The starting design is a 121-residue nanobody modelled against Groundhog, a Hedgehog-like protein from Caenorhabditis.

Target, possibly a single domain: MSRFLLLTVLVASVLAAYDDLPKPADPYQPPGTEPKTESTCPDPYKKIITQLRAELGKDVSSIKFTNQLGSRVQKAFGSAHEITMGPSEATLKTNFNGTICRHASTDGFHYIVYPTPGQYNINNAAVEEYFEKFAEFAALGKSANIADLPKDPRNV

Starting nanobody, numbered sequentially: QVQLQESGGGLVQPGGSLRLSCAASGRIPSIAAGSWFRQAPGKEREFVATAFWADDNPFYADSVQGRFTVSRDNAKNTVYLQMNSLKPEDTAVYYCAILIITSGGRVLEYWGQGTQVTVSS

Here is the predicted structure of the unmutated complex.
């Protein structure tokens, strides 16, 4: 065999062996019943989004909708989630080591939803109230007294 | 290994009732939700109902609202579907799906093999 053919076989063998290397620790995956997919947004997330849009309609602000969605997914799944909502698919750079739902909803918005790292809960009603008060404070512009700046309830 | 076993399907007359069960066994991390889907011949799989482990407010498809009740038993890792007032249109293979959210934030979805429900006189 020529040196070229030997080198080609050697490179292919090394690449095959590289593909067989253990990956970083994944959760245990039992034999026989494999998870269907991690690459698609699970249906319960899509259902929550669709239901909330039906309840709130199209005229609700993006801030209100995303806060309410955060409350609903937290209630449904028992922990806080990170949420991005926009008119088009967003580029997301995150170091989250888990599942990220990406969903183009029939309501015309694109969502990114994933569990907040650490799996804790947020008082989303207090956060919504904070955003409303902050909007009122910001509307005062140069007339605003900085001592009256609303406090974010997530800063405990 | 998580394994799902559906049971409770069968043949029933219109207006009858059936109760489906979906039991999860094996090494089971915390279950977040249990869902039922169905697929009739020549149709795409469709959503039926979802029960949540952390919340008592289930979701239903419009076509089954008021007739079906989804529930779960946390101690038995089991999801139920009580189907009342069955119609021939409810004839399908019913699939259970279990959603698990691990402490590391992975969202894992397991599916059962399905159980046949036939509503015919």
């Amino acid at each position: 065999m020529s040196r070229f053919l030997l080198l080609t076989v050697l490179v292919a063998s090394v690449l095959a062996a590289y593909d067989d290397l253990p990956k970083p620790a994944d959760p245990y995956q039992p034999p026989g019943t494999e998870p269907k997919t991690e690459s698609t947004c699970p249906d319960p997330y899509k259902k929550i989004i669709t239901q909330l849009r039906a309840e709130l309609g199209k005229d609700v602000s993006s801030i209100k909708f995303t806060n309410q969605l955060g409350s609903r997914v937290q209630k449904a799944f028992g922990s806080a989630h990170e949420i991005t909502m926009g008119p088009s698919e967003a580029t997301l750079k995150t170091n989250f080591n888990g599942t990220i739902c990406r969903h183009a909803s029939t309501d015309g918005f694109h969502y990114i939803v994933y569990p907040t790292p650490g799996q804790y809960n947020i008082n989303n009603a207090a956060v919504e109230e904070y955003f409303e008060k902050f909007a009122e404070f910001a509307a005062l512009g140069k007339s605003a007294n900085i001592a009256d700046l609303p406090k974010d309830p997530r800063n405990v | 290994q998580v394994q799902l076993q559906e049971s409770g399907g069968g043949l029933v007359q219109p207006g009858g009732s059936l109760r489906l069960s979906c039991a999860a066994s094996g090494r089971i991390p915390s279950i977040a939700a249990g869902s039922w889907f169905r697929q009739a011949p020549g149709k795409e799989r469709e959503f039926v109902a979802t029960a949540f482990w952390a919340d008592d407010n289930p979701f239903y498809a419009d076509s089954v609202q008021g007739r079906f009740t989804v529930s779960r038993d946390n101690a038995k890792n089991t999801v139920y579907l009580q189907m009342n007032s069955l119609k021939p249109e409810d004839t399908a293979v019913y699939y259970c799906a279990i959603l698990i959210i691990t402490s590391g934030g992975r969202v894992l979805e397991y599916w059962g093999q399905g159980t046949q429900v036939t509503v015919s006189s």

The nanobody's CDR2 lies against the target's helices: its Phe52 rests on Pro44, Ile48, Ala76 and Phe77, and its Asp55 forms a salt bridge with Lys75. CDR1 also meets target Phe77, while CDR3 reaches from there to target Glu38, Thr99 and Gln119. Each candidate edits the incumbent, the best nanobody so far. All structures and binding effects here are computed estimates that only experiments could confirm.

## Candidate 1

The edit p.Phe52Met is predicted to weaken binding. It replaces the CDR2 ring that covers target Pro44, Ile48, Ala76 and Phe77 with a flexible chain. No reliable pose emerges, and methionine alone may not hold this nonpolar patch.

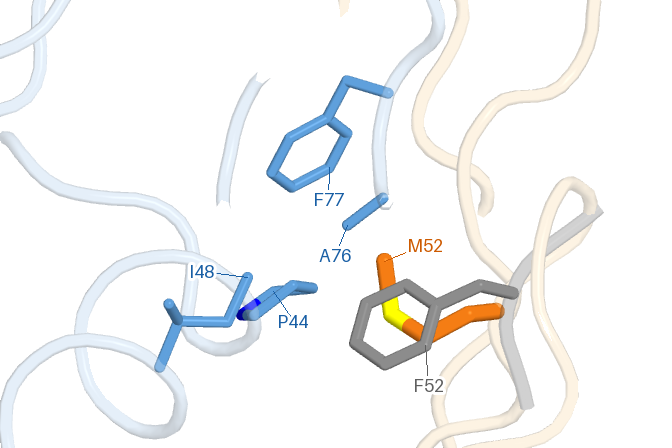
The p.Phe52Met edit, with the old side chain gray, the new one orange, and target Pro44, Ile48, Ala76 and Phe77 blue. These views use one predicted model apiece and draw its polar contacts as dashes; the text follows the consensus of the predictions, so the two can differ.

## Candidate 2

With p.Ile101Val, affinity is expected to fall. The CDR3 isoleucine leans on target Phe77, and valine, one carbon shorter, may not reach as well. The model cannot place this variant with confidence.

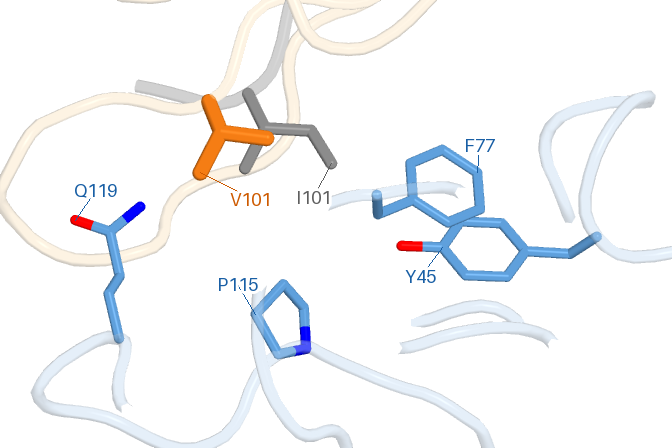
The p.Ile101Val edit near target Tyr45, Phe77, Pro115 and Gln119.

## Candidate 3

The combination p.Asp55Asn + p.Val107Ser + p.Leu108Pro is computed to be unfavorable. It removes the charge paired with target Lys75, puts a polar group where valine lay against target Thr99, and constrains the CDR3 backbone with proline. The pose is uncertain, and any of these could be responsible.

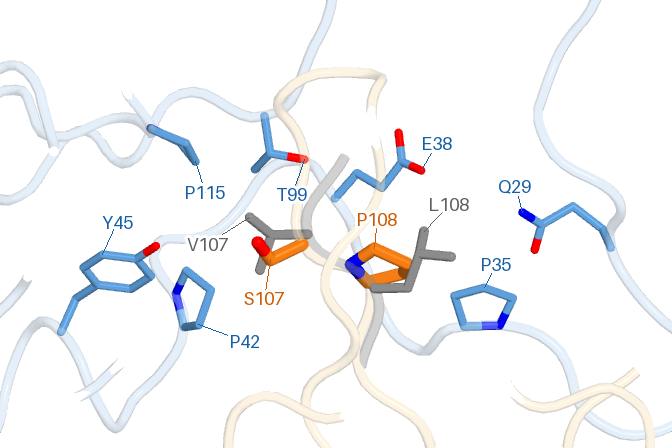
The p.Val107Ser and p.Leu108Pro edits overlaid on the earlier pose, near target Glu38, Pro42 and Thr99.

## Candidate 4

Together, p.Phe52His + p.Gly104Gln + p.Gly105Tyr are predicted to destabilize the complex. Histidine brings polarity to the nonpolar helical patch, and CDR3 loses two glycines, including Gly105, which shares a backbone hydrogen bond with target Thr99. Lost flexibility may matter, but no dependable pose is available to check.

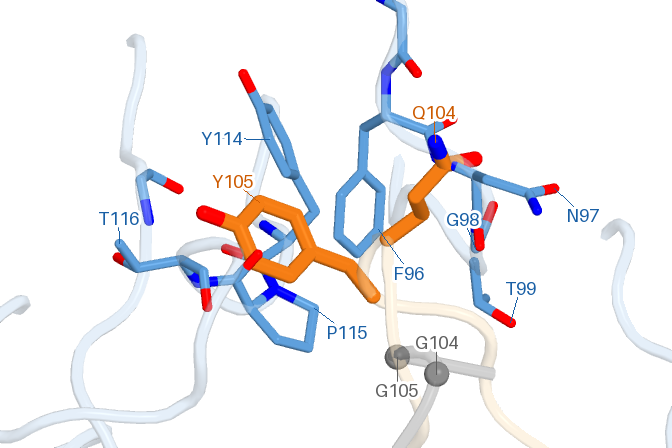
The p.Gly104Gln and p.Gly105Tyr edits overlaid on the earlier pose, near target Phe96, Asn97 and Thr99.

## Candidate 5

The set p.Phe59Tyr + p.Gly104Ala + p.Tyr110Phe is expected to leave affinity about unchanged. Although the pose shifts, binder Tyr59 keeps the old ring's contacts with target Lys47, Ile48 and Gln51. In CDR3, Ala104 only grazes the target, and neither ring at 110 engages it steadily. The incumbent stays.

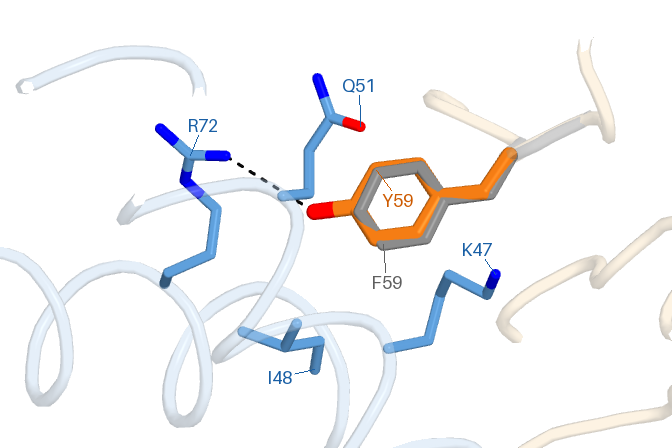
The p.Phe59Tyr edit, with the old binder overlaid on the new pose, beside target Lys47, Ile48 and Gln51.

## Candidate 6

Binding is predicted to weaken with p.Leu99Thr + p.Ile101Trp. Both original CDR3 side chains touch target Phe77, and the leucine also meets Pro42. Threonine offers less nonpolar surface and tryptophan may crowd the site, though the unresolved pose leaves both explanations open.

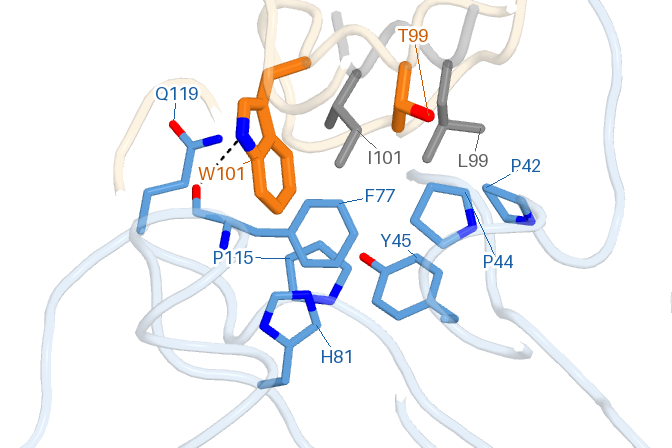
The p.Leu99Thr and p.Ile101Trp edits near target Pro42, Phe77 and Pro115.

## Candidate 7

The pair p.Ser103Asp + p.Val107Ile is predicted to strengthen binding. Binder Ile107 keeps valine's packing and backbone hydrogen bond with target Thr99 and adds contacts with Pro42, Tyr45 and Pro115. Binder Asp103, like the serine, merely brushes target Gln119. Fuller nonpolar packing is a plausible cause, although neither edit is tested alone. Both enter the new incumbent.

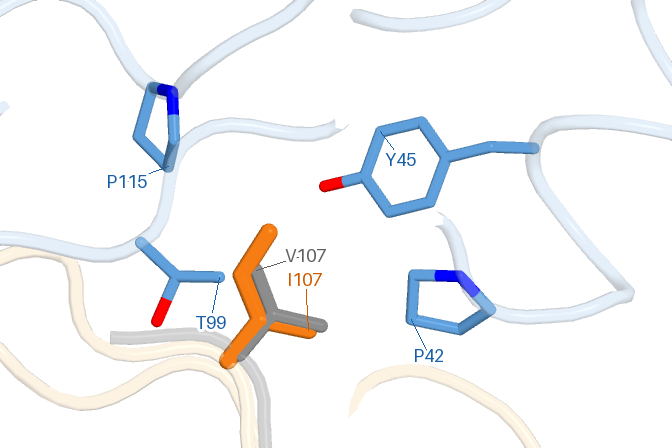
The p.Val107Ile edit, with the old binder overlaid on the new pose, among target Pro42, Tyr45, Thr99 and Pro115.

## Candidate 8

A large drop in affinity is expected from p.Ser35Asp + p.Tyr110Thr. The first edit places a charge in CDR1 near the target's nonpolar Pro44. The second removes a CDR3 ring that now rests on target Pro35. Either could be costly, and no trustworthy pose results.

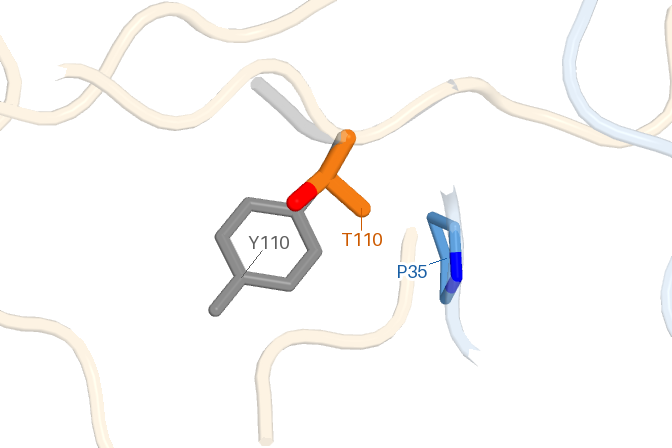
The p.Tyr110Thr edit overlaid on the earlier pose, beside target Pro35.

## Candidate 9

Made on the present incumbent, p.Phe52Met is computed to be strongly unfavorable. The ring here covers target Ile48, Ala76 and Phe77, and its replacement again leaves the pose undetermined. The CDR3 edits evidently do not compensate.

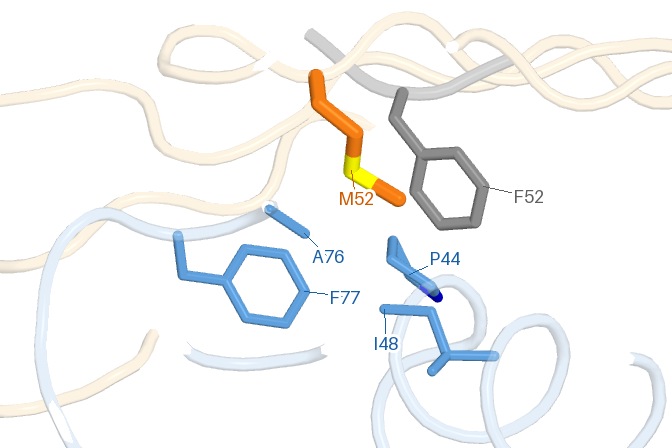
The p.Phe52Met edit facing target Pro44, Ile48, Ala76 and Phe77.

## Candidate 10

The edit p.Ala32Leu is computed to be roughly neutral. The larger CDR1 side chain still meets target Phe77, but the pose shifts and binder Leu99 and Ile101 lose that ring. Meanwhile, binder Arg106 gains a salt bridge to target Glu38, and binder Trp111 contacts target Lys36. Gains and losses may cancel, and the edit is not kept.

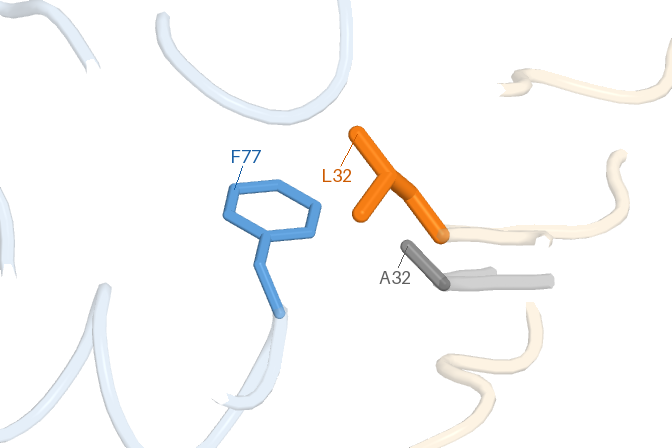
The p.Ala32Leu edit beside target Phe77.

## Candidate 11

The edit p.Asp55Trp is expected to reduce affinity. Tryptophan spreads across target Ile48, Arg72, Lys75 and Ala76 but gives up the Lys75 salt bridge. As the pose shifts, binder Arg106 meets target Gly98, while target Thr99 loses its hydrogen bond with binder Gly105 and its packing with binder Ile107. Added surface in CDR2 apparently cannot repay these losses.

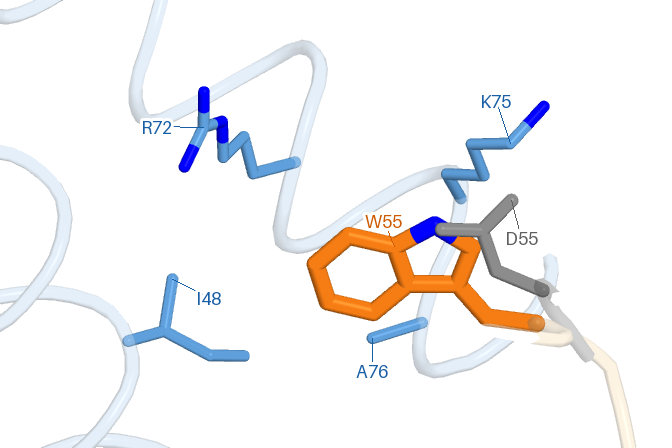
The p.Asp55Trp edit near target Ile48, Arg72, Lys75 and Ala76.

## Candidate 12

Combining p.Trp53Val + p.Leu99Thr + p.Gly105Tyr is predicted to destabilize the complex greatly. The CDR2 tryptophan only skims target Ala76, whereas the CDR3 edits disturb packing on target Pro42 and Phe77 and the glycine bonded to target Thr99. These two seem likelier causes, but the variant has no credible pose.

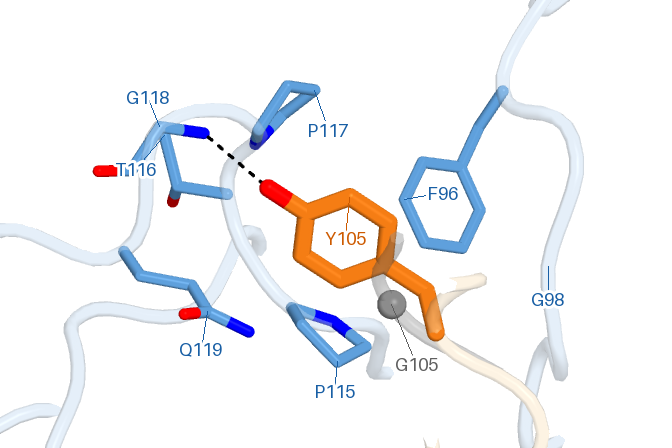
The p.Gly105Tyr edit near target Phe96, Gly98, Pro115 and Gln119.

## Candidate 13

With p.Leu99Gly + p.Glu109Leu, binding is predicted to weaken sharply. Glycine removes the side chain lying on target Pro42 and Phe77, and leucine replaces a CDR3 charge loosely bordering target Lys36 and Thr37. A cavity at binder position 99 is conceivable, though the new contacts cannot be established.

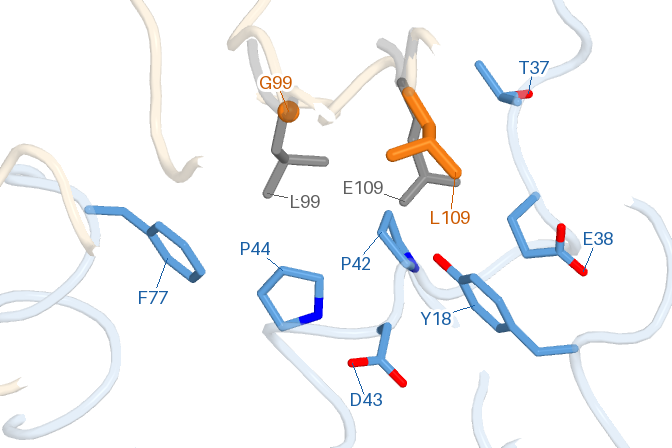
The p.Leu99Gly and p.Glu109Leu edits overlaid on the earlier pose, near target Thr37, Pro42 and Phe77.

## Candidate 14

The pair p.Asp55Gly + p.Gly105Val is computed to be highly unfavorable. Target Lys75 loses its acidic partner, and branched valine may strain the CDR3 backbone where it bonds to target Thr99. The model settles on no pose, and the two effects cannot be separated.

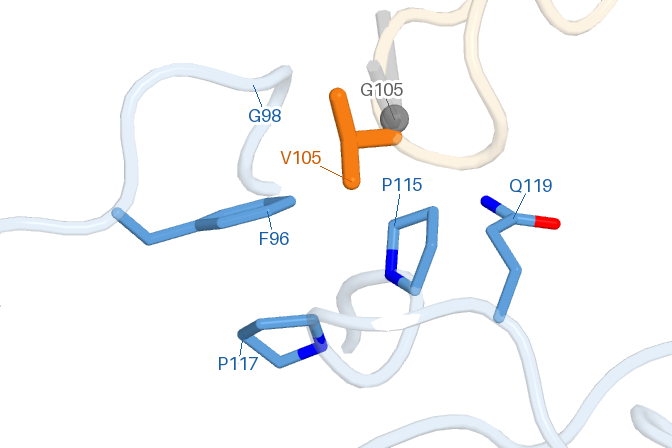
The p.Gly105Val edit overlaid on the earlier pose, near target Phe96, Gly98 and Pro115.

## Candidate 15

Little change in affinity is expected from p.Leu108Tyr. Neither side chain holds a steady target contact, which may explain the tolerance at this CDR3 position. Binder Arg106 gains a hydrogen bond to target Asn97, but the incumbent stands.

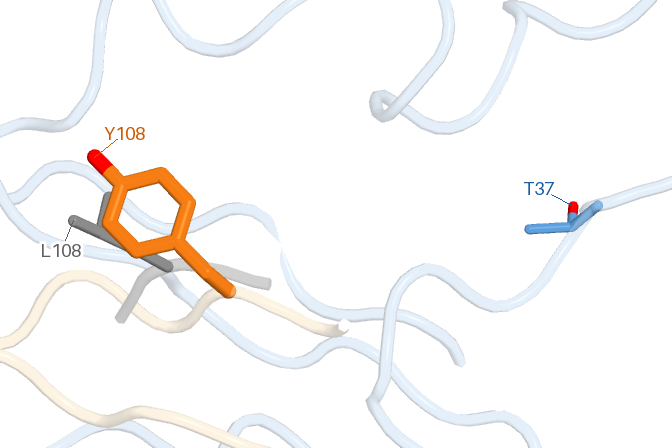
The p.Leu108Tyr edit near target Thr37.

## Candidate 16

The set p.Phe52Trp + p.Leu99Val + p.Ile107Leu is expected to reduce affinity severely, and its pose is unreliable. All three positions stay hydrophobic, but the edits reshape the packing around target Phe77, Pro42 and Tyr45. Shape therefore seems to matter as well as hydrophobicity.

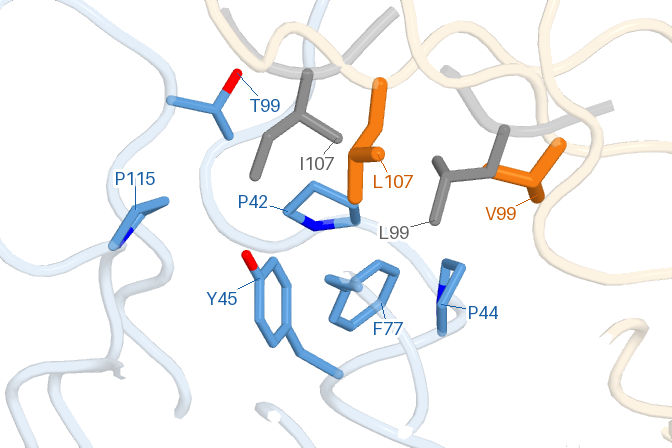
The p.Leu99Val and p.Ile107Leu edits near target Pro42, Tyr45, Phe77 and Thr99.

## Candidate 17

Together, p.Ser30Arg + p.Ala33Ser + p.Phe52Met are predicted to stabilize the complex, and all three enter the incumbent. In CDR1, Arg30 hydrogen-bonds to target Gln119 and the backbone of target Phe77, where serine made no lasting contact. Binder Ser33 stays peripheral, and binder Met52 covers target Pro44, Ala76 and Phe77, leaving Ile48.

In the shifted pose, binder Asn57 and Asp103 gain hydrogen bonds to target Gln51 and Gln119 respectively, and binder Asp55 meets target Ala76. Binder Phe37 leaves target Asp43, and binder Leu99 leaves target Pro42 and Phe77. Since methionine alone was unfavorable twice, the CDR1 edits probably make the difference, perhaps through arginine's long reach.

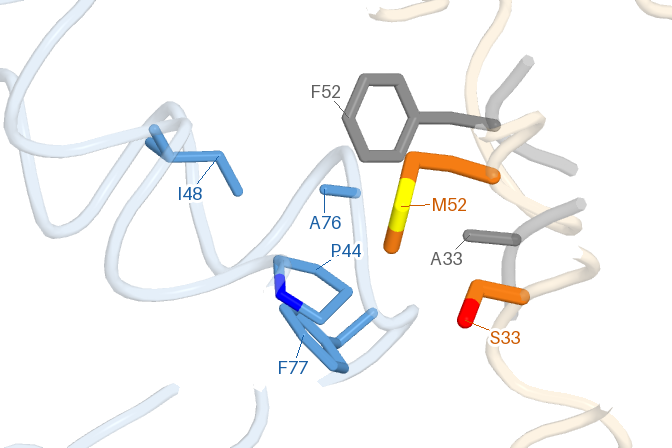
The p.Ala33Ser and p.Phe52Met edits near target Pro44, Ile48, Ala76 and Phe77.

## Candidate 18

On this incumbent, p.Ala32Leu is expected to enhance affinity, and it is kept. Leucine, like alanine, rests on target Phe77. Binder Ile101 gains contacts with target Pro115 and Gln119, and binder Ile107 adds a backbone hydrogen bond with target Ser39. The same edit was neutral earlier, so the rearranged interface may accommodate its bulk better.

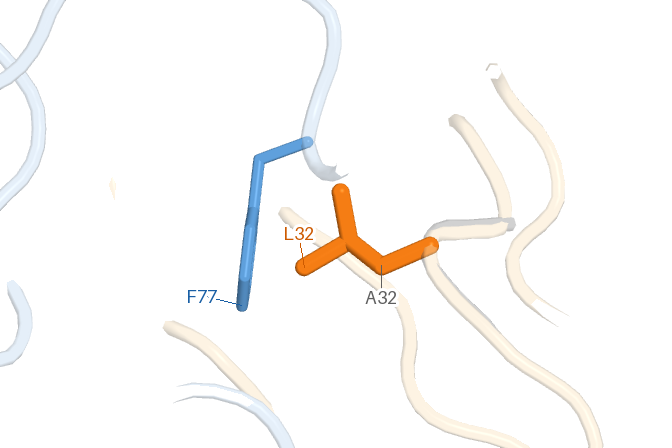
The p.Ala32Leu edit against target Phe77.

## What the predictions favor

The best design overall carries p.Ser30Arg + p.Ala32Leu + p.Ala33Ser + p.Phe52Met + p.Ser103Asp + p.Val107Ile. It is predicted to bind far more strongly than the start, with a confidently modelled interface.

Final nanobody: QVQLQESGGGLVQPGGSLRLSCAASGRIPRILSGSWFRQAPGKEREFVATAMWADDNPFYADSVQGRFTVSRDNAKNTVYLQMNSLKPEDTAVYYCAILIITDGGRILEYWGQGTQVTVSS

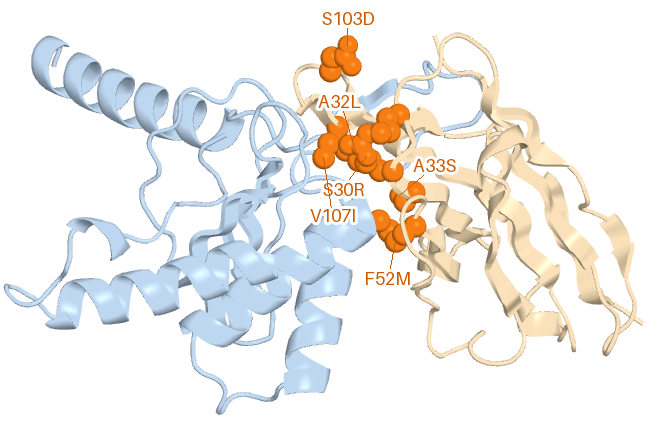
The final complex, with the target pale blue, the binder pale orange, and side chains that differ from the start as orange spheres.

The predictions favor nonpolar cover for the target's helices: binder Leu32 and Met52 on Phe77, binder Leu99 on Pro44, and an aromatic ring at binder position 59 along Lys47, Ile48 and Gln51. Binder Ile107 suits the surface formed by target Pro42, Tyr45 and Thr99, and isoleucine is preferred to valine at binder position 101.

Around this packing they favor polar partners: binder Arg30 for target Gln119 and the Phe77 backbone, binder Arg106 for target Glu38, and binder Asp55 beside target Lys75. The CDR3 backbone bonds to target Thr37, Ser39, Thr99 and Gln119.

They argue against tryptophan at binder position 55 and, more tentatively because those edits came in groups, against shrinking binder Leu99 or replacing binder Gly105. Context matters too: binder Met52 and Leu32 feature in improved designs only alongside binder Arg30 and Ser33.